Notes on an antibody Fv against reactive intermediate/imine deaminase

Target, reactive intermediate/imine deaminase from Actinomycetes: MWFPVPDHQRQEPSVIERIHPPEFAQPAVPLSHGVRAGGFLFVSGQTATDDEGGIYVGDFEREVRGALDNVEAVLRAGGASVEQVVRVGAYLSNATLFAPFNAIYAQRFGAAPPARTTVVVDFGHANVRVELDAVAFLG

Starting design, an antibody Fv with a heavy and a light chain: VH: EVQLQQSGAELVKPGASVKLSCKASGYTYTAGKYYWVKQRPGQGPEWIGEIFLGTGETKFNEKFKSKATLTVDKSSSTAYIQLSSLTSEDSAVYYCSSYVVTEFRFKIRQYWGQGTTLTVSS VL: DVVMTQTPKFLLVSAGDRVTITCKASQSARYRVAWYQQKPGQSPKLLIYYGDERHTGVPDRFTGSGYGTDFTFTISAVQAEDLAVYFCQQRHNLPRTFGGGTKLEIK

Modelled complex:
């Protein structure tokens, strides 16, 4: 068209993109599910949430799978794969959950494991037992 | 106790439109949603779509997107579905349902209306 | 659309029998499967959500299990009032699709 705004004349801004998977509910608290900046994708802490406002807190292995699935959904929405994850934060409600958590975690990250911190914390929501964050390197 | 009361049976001619209602009593929702299901005799239910109370946002089964319009009236706690350009294929029982997640323990609470029978006949 | 293949379509059992109904999803539904009971002339009633969580007031003879694509619903000892059609529904993907149903009858 004859007079578009000339994009090539704009100063290129520092690119910070906020990522929201289309299947996720809008966050009820001040966070973005993912943030892309500087060749990295930062994945906010994920629990086993769904798009209807619920959190799965039944069987622990399913809770871990649910949280991991949500991390992977943010990765996909941000243009990353599991193999590009370089850092994982793992947050557990009890030290006895460490072994069963690792068993499920290894199914997703065991082949090329990222750097990881695992800690025991109190959660603000009753019955939540796992939360995961991640950082992916986009190249 | 939460109850969903749906409007009465409708007999309509092909080509018409109809608006069915679903009135909630026994609670006030500030978050949650209503959704609608179509069920023909001897068949499984079909999810039509849903409307969120807090935002007014709707989600639809693409099959019904041009057929159905979902609205809510918060002041009367009533959800509506309008069905347009009716054909015999629209003859079914239509159910409304409400769905809410409790704030503290994230438990599901789901309630159903009694259903409204729609018959489209020439 | 995710297809929920529910089997069997019909069961004829005696009171006290164990009933098992399965649903296979054509794509992963993760844990997001619900099970409903629909008695003749009535609306559906939620029994199980999240694959294995009982809705309030549902007797403990009703259980569910599964994750991903394979889901199972069980009635441990059927009672006369359990005569109904049972449906699964996945709620992970849009549209939120139902299985074809299982009609349960008692001898």
């Amino acid at each position: 068209m004859w007079f578009p705004v000339p994009d090539h004349q704009r100063q290129e801004p520092s690119v910070i993109e906020r990522i929201h998977p289309p299947e996720f509910a809008q966050p009820a608290v001040p966070l973005s599910h993912g943030v892309r900046a500087g060749g990295f994708l930062f994945v906010s802490g994920q629990t086993a949430t769904d798009d209807e406002g619920g959190i799965y807190v039944g069987d622990f292995e399913r809770e871990v799978r649910g949280a991991l699935d949500n991390v992977e959904a943010v990765l996909r929405a941000g243009g990353a794969s599991v193999e590009q994850v370089v850092r994982v934060g793992a947050y557990l409600s009890n030290a006895t959950l460490f072994a069963p958590f690792n068993a499920i975690y290894a199914q997703r990250f065991g082949a090329a494991p990222p750097a990881r911190t695992t800690v025991v914390v109190d959660f603000g929501h009753a019955n939540v037992r796992v939360e995961l964050d991640a950082v992916a390197f986009l190249g | 106790e939460v109850q969903l009361q749906q409007s009465g049976a409708e007999l309509v001619k092909p080509g018409a439109s109809v608006k069915l209602s679903c009135k909630a009593s026994g609670y006030t929702y500030t978050a949650g949603k209503y959704y609608w299901v179509k069920q023909r005799p001897g068949q499984g239910p079909e999810w039509i779509g849903e409307i969120f109370l807090g935002t007014g946002e709707t989600k639809f089964n693409e099959k019904f997107k041009s057929k159905a319009t979902l609205t809510v009236d918060k002041s009367s706690s009533t959800a509506y579905i309008q069905l347009s350009s009716l054909t015999s294929e629209d003859s079914a029982v239509y159910y409304c349902s409400s769905y809410v997640v409790t704030e503290f323990r994230f438990k599901i609470r789901q309630y159903w209306g009694q259903g409204t029978t729609l018959t489209v006949s020439s | 659309d995710v297809v929920m293949t529910q089997t069997p379509k019909f069961l004829l059992v005696s009171a006290g029998d164990r009933v098992t109904i399965t649903c296979k999803a054509s794509q992963s539904a993760r844990y997001r499967v619900a099970w409903y009971q629909q008695k003749p002339g009535q609306s559906p009633k939620l029994l199980i959500y999240y694959g294995d969580e009982r809705h309030t007031g549902v007797p403990d003879r009703f259980t569910g299990s599964g994750y991903g694509t394979d889901f199972t619903f069980t009635i441990s000892a059927v009672q006369a009032e359990d005569l109904a059609v049972y449906f699964c529904q996945q709620r992970h993907n849009l549209p939120r699709t139902f299985g074809g149903g299982t009609k349960l009858e008692i001898k």

Every structure and every effect on binding in these notes is a computed, reasonable guess, and nothing here was measured in a laboratory.

The starting design served as the first working design, with residues numbered sequentially along each chain as shown. The first variant was heavy K33->Y + heavy Y99->D + light G51->H + light E53->Q. Heavy K33, in CDR-H1, formed a salt bridge with target E52, and heavy Y99, in CDR-H3, lay against the same residue. In CDR-L2, light G51 grazed target R62 and light E53 grazed Y56, V57 and G58. With the working design as the baseline, this combination was predicted to lower affinity for the target by a large margin. The variant could not be placed on the target with confidence, so no new contacts could be read. A likely factor is charge: the heavy swaps removed a positive side chain and added a negative one near acidic E52. The four swaps were not separated, and the working design stayed as it was.

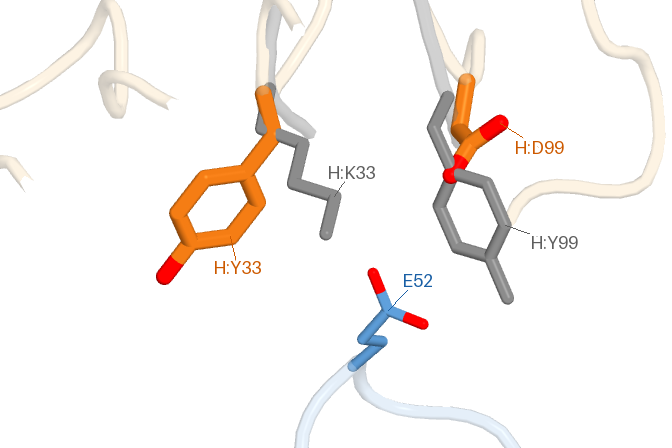
Heavy K33->Y and Y99->D laid onto the earlier design's pose, with the old side chains in gray, the new ones in orange and target residue E52 in blue. In every panel, a dashed line is a polar contact in that particular model; the text counts only contacts that most of the models share.

The next variant was heavy F106->R + light H92->S. Heavy F106, in CDR-H3, rested against target I55 and H125, while light H92, in CDR-L3, had no steady contact. In terms of binding, the pair was predicted to be an improvement over the working design. The R106 side chain hydrogen-bonded to the backbone of target G53 and still lay against H125. Light S92 touched nothing steadily, and the backbone of light Y50 gained a hydrogen bond to target R62. Arginine probably suited this spot because it is long and polar enough to reach exposed backbone, though the pair was only tried together. Both swaps were carried forward.

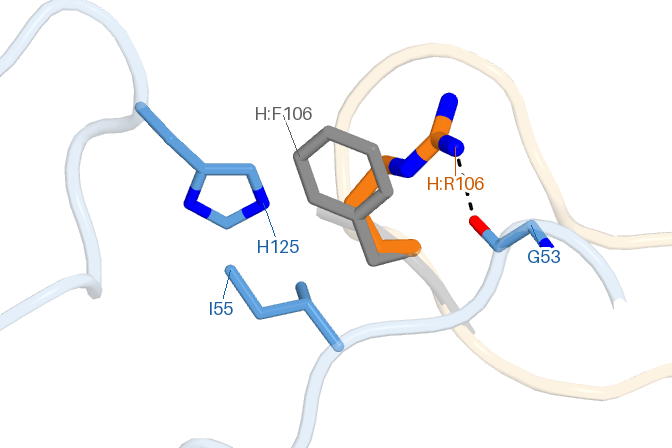
Heavy F106->R, shown with target residues G53, I55 and H125.

Heavy I108->Y was then tried alone. I108 sits in CDR-H3 and had no steady contact with the target. Variant heavy I108->Y, scored against the target: a large predicted loss in affinity. No trustworthy placement came out of the model, and the old contacts do not explain why a residue that touched so little should matter so much. The working design was kept.

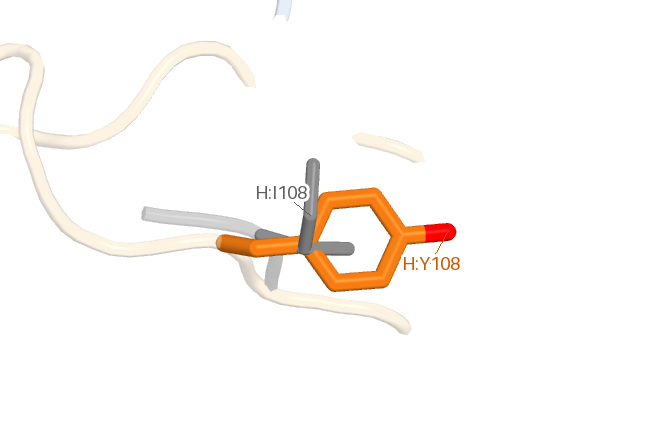
Heavy I108->Y laid onto the earlier design's pose, where no target residue is close enough to be drawn.

The same heavy swap was paired with one in CDR-L3: heavy I108->Y + light N93->R. Neither I108 nor N93 had a steady contact beforehand. With the working design as the baseline, the pair was predicted to lower affinity greatly. Again the complex could not be placed with confidence, so the contacts say nothing about R93. The loss matched that of I108->Y alone, which leaves the light swap unjudged. Neither swap was kept.

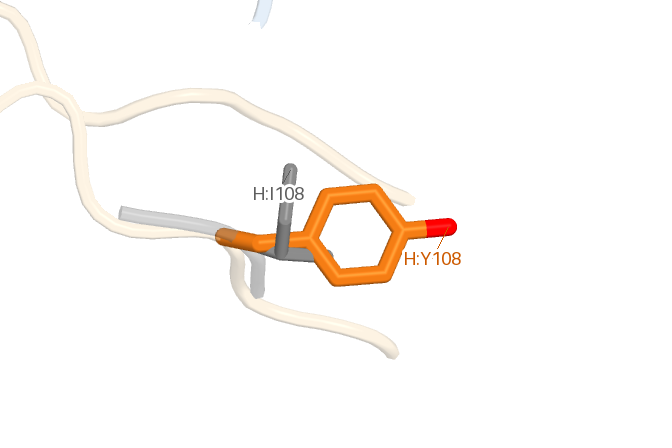
Heavy I108->Y, from the variant that also carried light N93->R, laid onto the earlier design's pose with no target residue close enough to be drawn.

Four swaps followed together: heavy Y99->V + light R30->G + light D52->E + light R91->K. Heavy Y99 lay against target E52. Light R30, in CDR-L1, held target D69 by a salt bridge and also hydrogen-bonded to N70 and the backbone of G66. Light D52, in CDR-L2, bridged to target R62 and hydrogen-bonded to Y56, and light R91, in CDR-L3, bridged to target E52. In terms of binding, the combination was predicted to be a large improvement over the working design. Heavy V99 still lay against target E52, light E52 kept both the bridge to R62 and the bond to Y56, and light K91 kept its bridge to target E52. Light G30 merely brushed D69. Elsewhere, heavy K33 moved its salt bridge from target E52 to D51, and the heavy K59 side chain bonded to the backbone of P22. Two of the swaps preserved charge, which probably explains why their bridges survived, but the contacts do not show where so large a gain came from. All four swaps entered the working design.

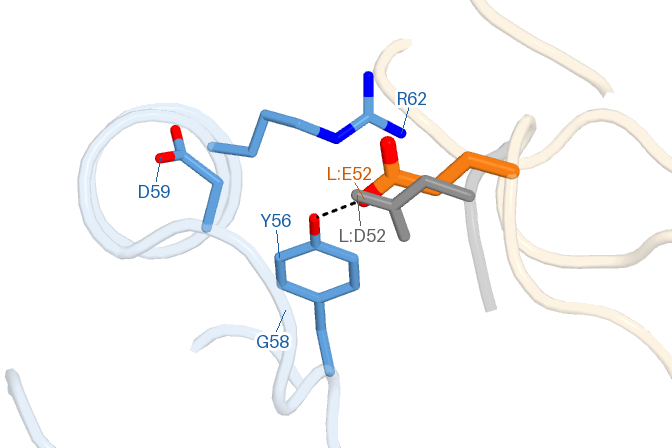
Light D52->E, shown with target residues Y56, G58, D59 and R62.

The next variant was heavy R105->K + heavy R106->S + heavy I108->R + light G51->E. Heavy R106 hydrogen-bonded through its side chain to the backbone of target G53, paired backbone to backbone with I55, and lay against G54 and I55. Heavy R105 grazed N127, heavy I108 grazed E52 and G54, and light G51 grazed R62. Variant heavy R105->K + heavy R106->S + heavy I108->R + light G51->E, scored against the target: a large predicted loss in affinity. K105 took over the backbone pairing with I55, and R108 formed salt bridges with target D50 and E52. S106, however, only skimmed V57 and N127, and light Y50 lost its bond to R62. Serine is probably too short to replace what R106 did, though the swaps were not separated. The working design was unchanged.

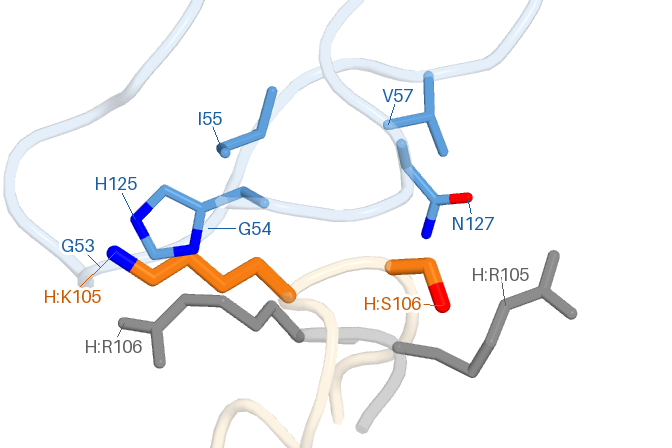
Heavy R105->K and R106->S, shown with target residues G53, G54, I55, V57, H125 and N127.

Heavy F104->Y + light G51->S came next. Heavy F104, in CDR-H3, had no steady contact in the working design, and light G51 sat lightly beside target R62. With the working design as the baseline, the pair was predicted to keep affinity about level. Y104 also found no steady contact, while light S51 gained a hydrogen bond to R62. That one polar contact was probably worth little here. The working design was retained.

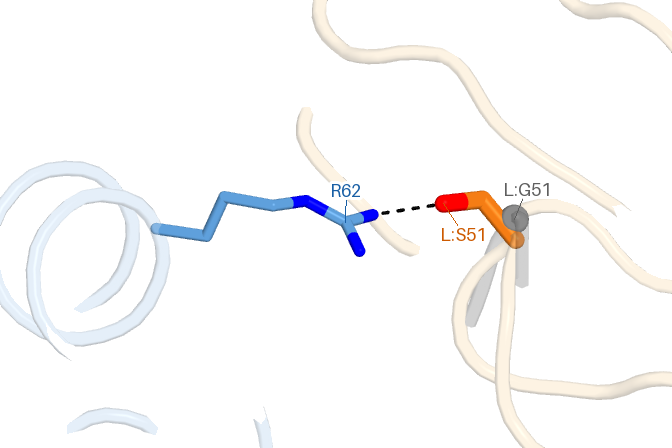
Light G51->S, shown with target residue R62.

The next combination was heavy K33->Y + heavy Y35->F + heavy F52->V + light K91->R. Heavy K33 bridged to target D51 and lay against E52, and its CDR-H1 neighbor Y35 hydrogen-bonded to E52. Heavy F52, in CDR-H2, lay against A25 and D51, and light K91 bridged to target E52. In terms of binding, the combination was predicted to be a large step backward from the working design. No confident placement resulted. The likely reason is that K33->Y removed a positive charge, and Y35->F a hydroxyl, from beside acidic residues, but no single swap can be blamed. None was carried forward.

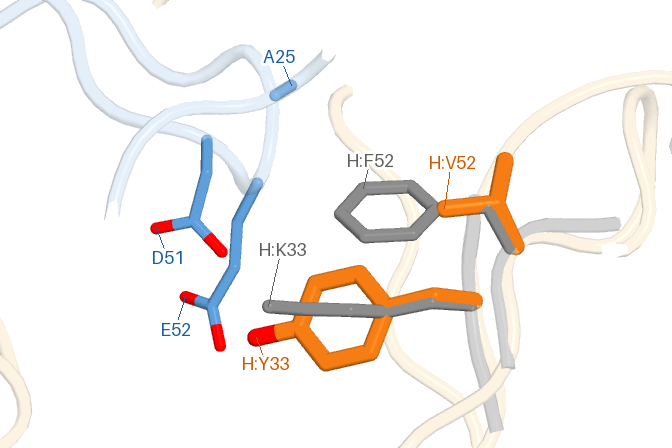
Heavy K33->Y and F52->V laid onto the earlier design's pose, shown with target residues A25, D51 and E52.

Heavy F52->W + heavy E57->Y + light Y31->F + light G51->L followed. Heavy F52 lay against target A25 and D51, and heavy E57, also in CDR-H2, skimmed H20, F24, A25 and Q26. The side chain of light Y31, in CDR-L1, bonded to the backbone of A48 and lay against A48, Y56 and G66. Light G51 was at the edge of R62. Variant heavy F52->W + heavy E57->Y + light Y31->F + light G51->L, scored against the target: a large predicted loss in affinity. W52 rested on A25 and E52, Y57 on P22, and F31 on Y56 alone, while L51 brushed Y56. Backbone bonds from heavy R106 to I55 and from light Y50 to R62 disappeared. Three of the new side chains were bulkier, so crowding may have disturbed the neighbors. The working design stood.

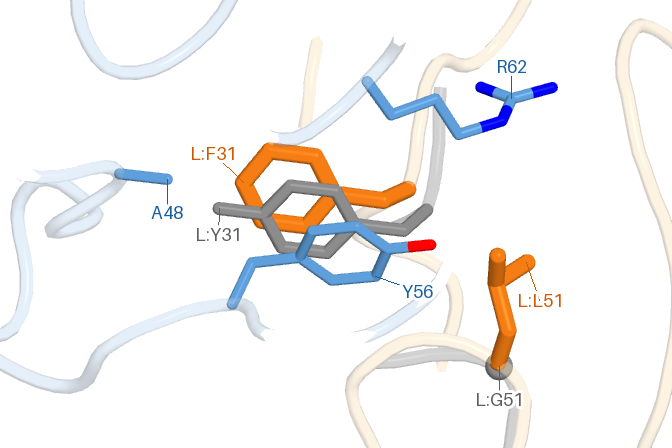
Light Y31->F and G51->L, with the old binder laid onto the new pose and target residues A48, Y56 and R62 shown.

Heavy E50->R was tried alone. E50, in CDR-H2, placed its negative charge close to target D51, an apparent mismatch. With the working design as the baseline, this swap was predicted to lower affinity plainly. R50 did form a salt bridge with D51, but heavy K33 lost its own bridge there, and heavy K59 lost a bond to the backbone of F24. R50 probably competed with K33 for the same acid. E50 was kept.

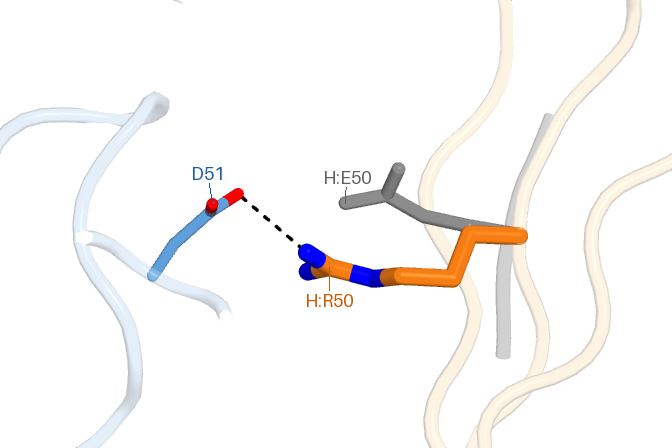
Heavy E50->R, shown with target residue D51.

Light N93->R was then tried alone. N93 had no steady contact with the target. In terms of binding, the swap was predicted to be an improvement over the working design. The only new feature was R93 sitting near target R76, a like charge, so the contacts do not account for the gain. R93 joined the working design.

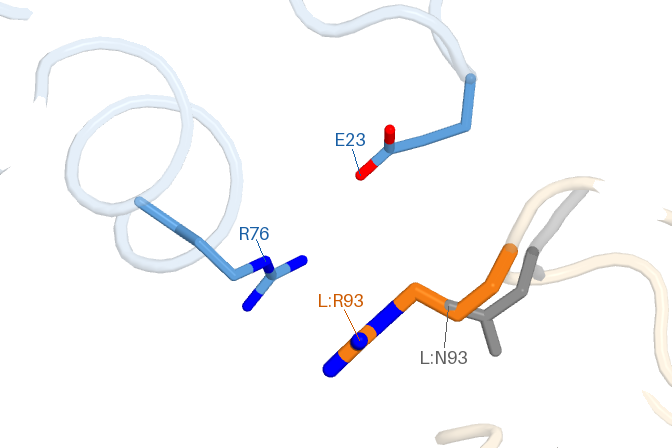
Light N93->R, shown with target residues E23 and R76.

Next was light E53->Y + light L94->S. Light E53 grazed target V57 and G58, while light L94, in CDR-L3, lay against P22 and E23. Variant light E53->Y + light L94->S, scored against the target: a large predicted loss in affinity. Y53 rested on Y56, and its side chain bonded to the backbone of V57 and G58, yet S94 had no steady contact. The small, polar serine probably gave up useful nonpolar contact with P22, although the two swaps were not separated. The working design did not change.

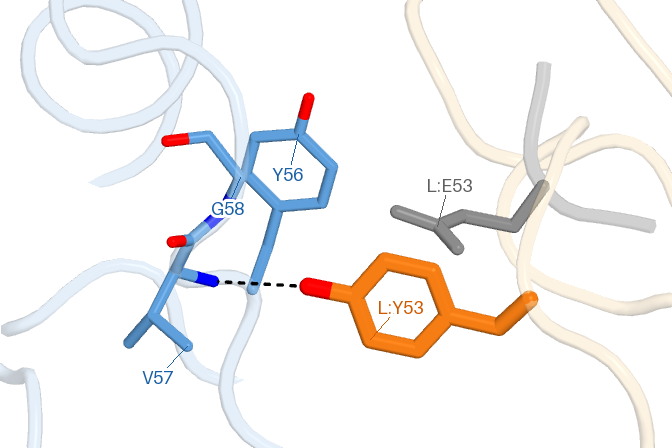
Light E53->Y, shown with target residues Y56, V57 and G58.

The following variant was heavy V101->I + heavy R106->L + light Y31->L + light S92->A. Heavy V101, in CDR-H3, lay against target G53. Heavy R106 held the backbone of G53 and I55, light Y31 bonded to the backbone of A48, and light S92 skimmed E23. With the working design as the baseline, the combination was predicted to keep affinity about level. I101 rested on E52 and G54, L106 on I55, H125 and N127, and L31 on Y56, R62 and G66, while A92 still skimmed E23. Heavy R105 took up bonds to the backbone of G53 and I55, which probably helped to offset the loss of R106. With no gain, the swaps were dropped.

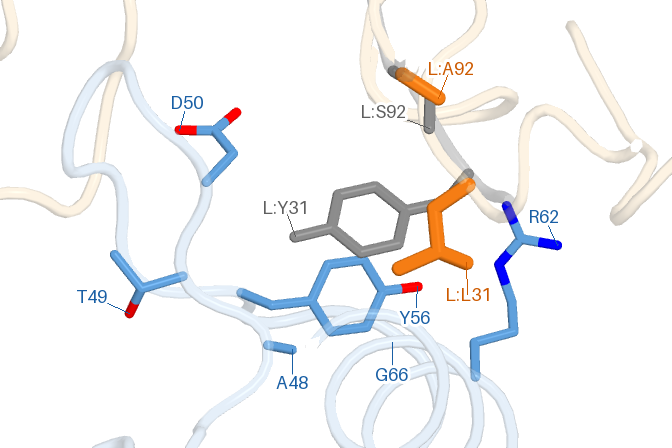
Light Y31->L and S92->A, shown with target residues A48, T49, D50, Y56, R62 and G66.

Heavy I108->Y was tried alone again, now on the later working design, where I108 grazed target E52 and G54. In terms of binding, the swap was predicted to be neither a gain nor a loss relative to the working design. Y108 hydrogen-bonded to E52 and lay against it, while heavy R106 lost its bonds to G53 and I55. The new polar contact probably balanced the lost ones. The same swap had cost a great deal in the earlier background, so its effect depended on the surrounding sequence. I108 stayed.

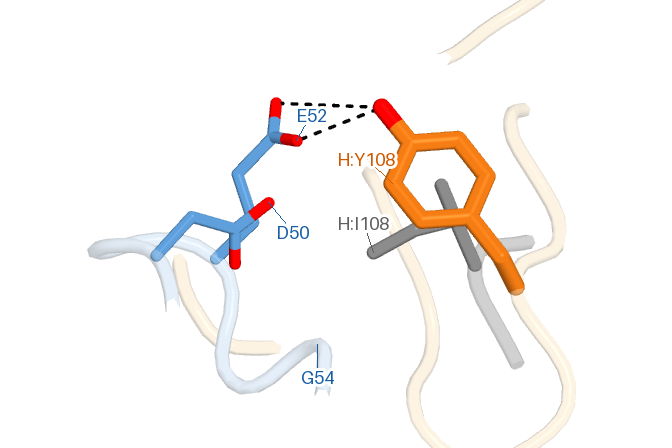
Heavy I108->Y on the later working design, shown with target residues D50, E52 and G54.

Heavy I108->L + light Y31->F came after that. Heavy I108 grazed target E52 and G54, and light Y31 bonded to the backbone of A48 while resting on A48, Y56 and G66. Variant heavy I108->L + light Y31->F, scored against the target: a plain predicted loss in affinity. L108 skimmed D50 and E52. F31 kept its neighbors but, lacking the hydroxyl, lost the bond to A48, and heavy R106 lost its backbone pairing with I55. The cause remains unclear, since Y31->L had also given up the A48 bond without a net cost, among other swaps. The working design was left as it was.

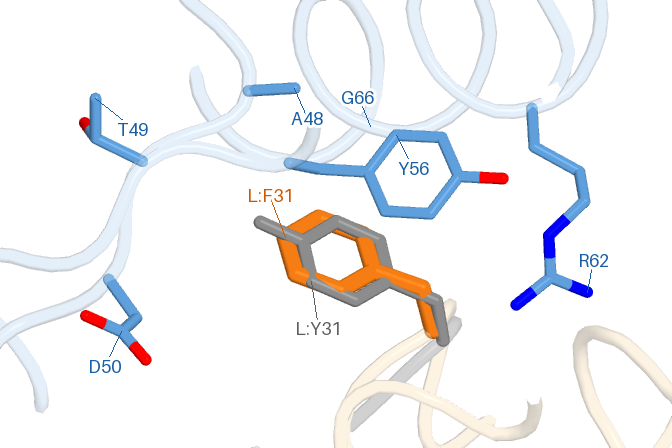
Light Y31->F, shown with target residues A48, T49, D50, Y56, R62 and G66.

The best design overall was therefore the one reached with light N93->R. It differs from the start by heavy Y99->V and F106->R and light R30->G, D52->E, R91->K, H92->S and N93->R, and it was predicted to bind far better than the start.

Final design: VH: EVQLQQSGAELVKPGASVKLSCKASGYTYTAGKYYWVKQRPGQGPEWIGEIFLGTGETKFNEKFKSKATLTVDKSSSTAYIQLSSLTSEDSAVYYCSSVVVTEFRRKIRQYWGQGTTLTVSS VL: DVVMTQTPKFLLVSAGDRVTITCKASQSAGYRVAWYQQKPGQSPKLLIYYGEERHTGVPDRFTGSGYGTDFTFTISAVQAEDLAVYFCQQKSRLPRTFGGGTKLEIK

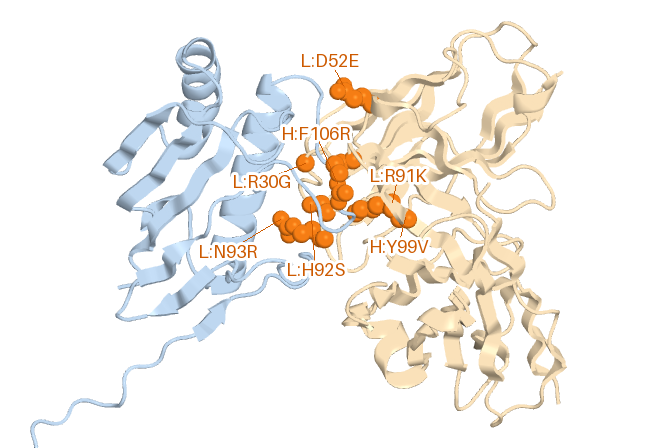
The whole final complex, with the target in pale blue, the binder in pale orange and the side chains that differ from the start as orange spheres.

For this target, the predictions favor a binder that meets the acidic loop D50, D51 and E52 with positive charge. In the final model, heavy K33 and light R32, K91 and R96 do this. Both variants that replaced K33 with Y fell far behind, though always alongside other swaps. More positive charge was not always better: R at heavy 50 was predicted to weaken binding on its own, so E50 is best left alone. At heavy 99, V sat in a favored combination and D in a poor one.

Around target R62, an acidic side chain at light 52 is favored, since both D and E bridged to it. At light 51, S was neutral, while H, E and L appeared only in losing combinations. Heavy 106 seems to want a side chain that reaches target G53 or covers I55: R came with a gain and L with no change, while S was part of a large loss. Heavy F52 and light L94 are best kept as nonpolar contacts, because every variant that changed either one lost ground, though never in isolation. Light Y31 is the safer choice over F, with the evidence mixed. R at light 93 is favored on its own evidence, for reasons the contacts do not show. Heavy 108 calls for caution, as no swap there was predicted to help and the cost of Y varied with the background.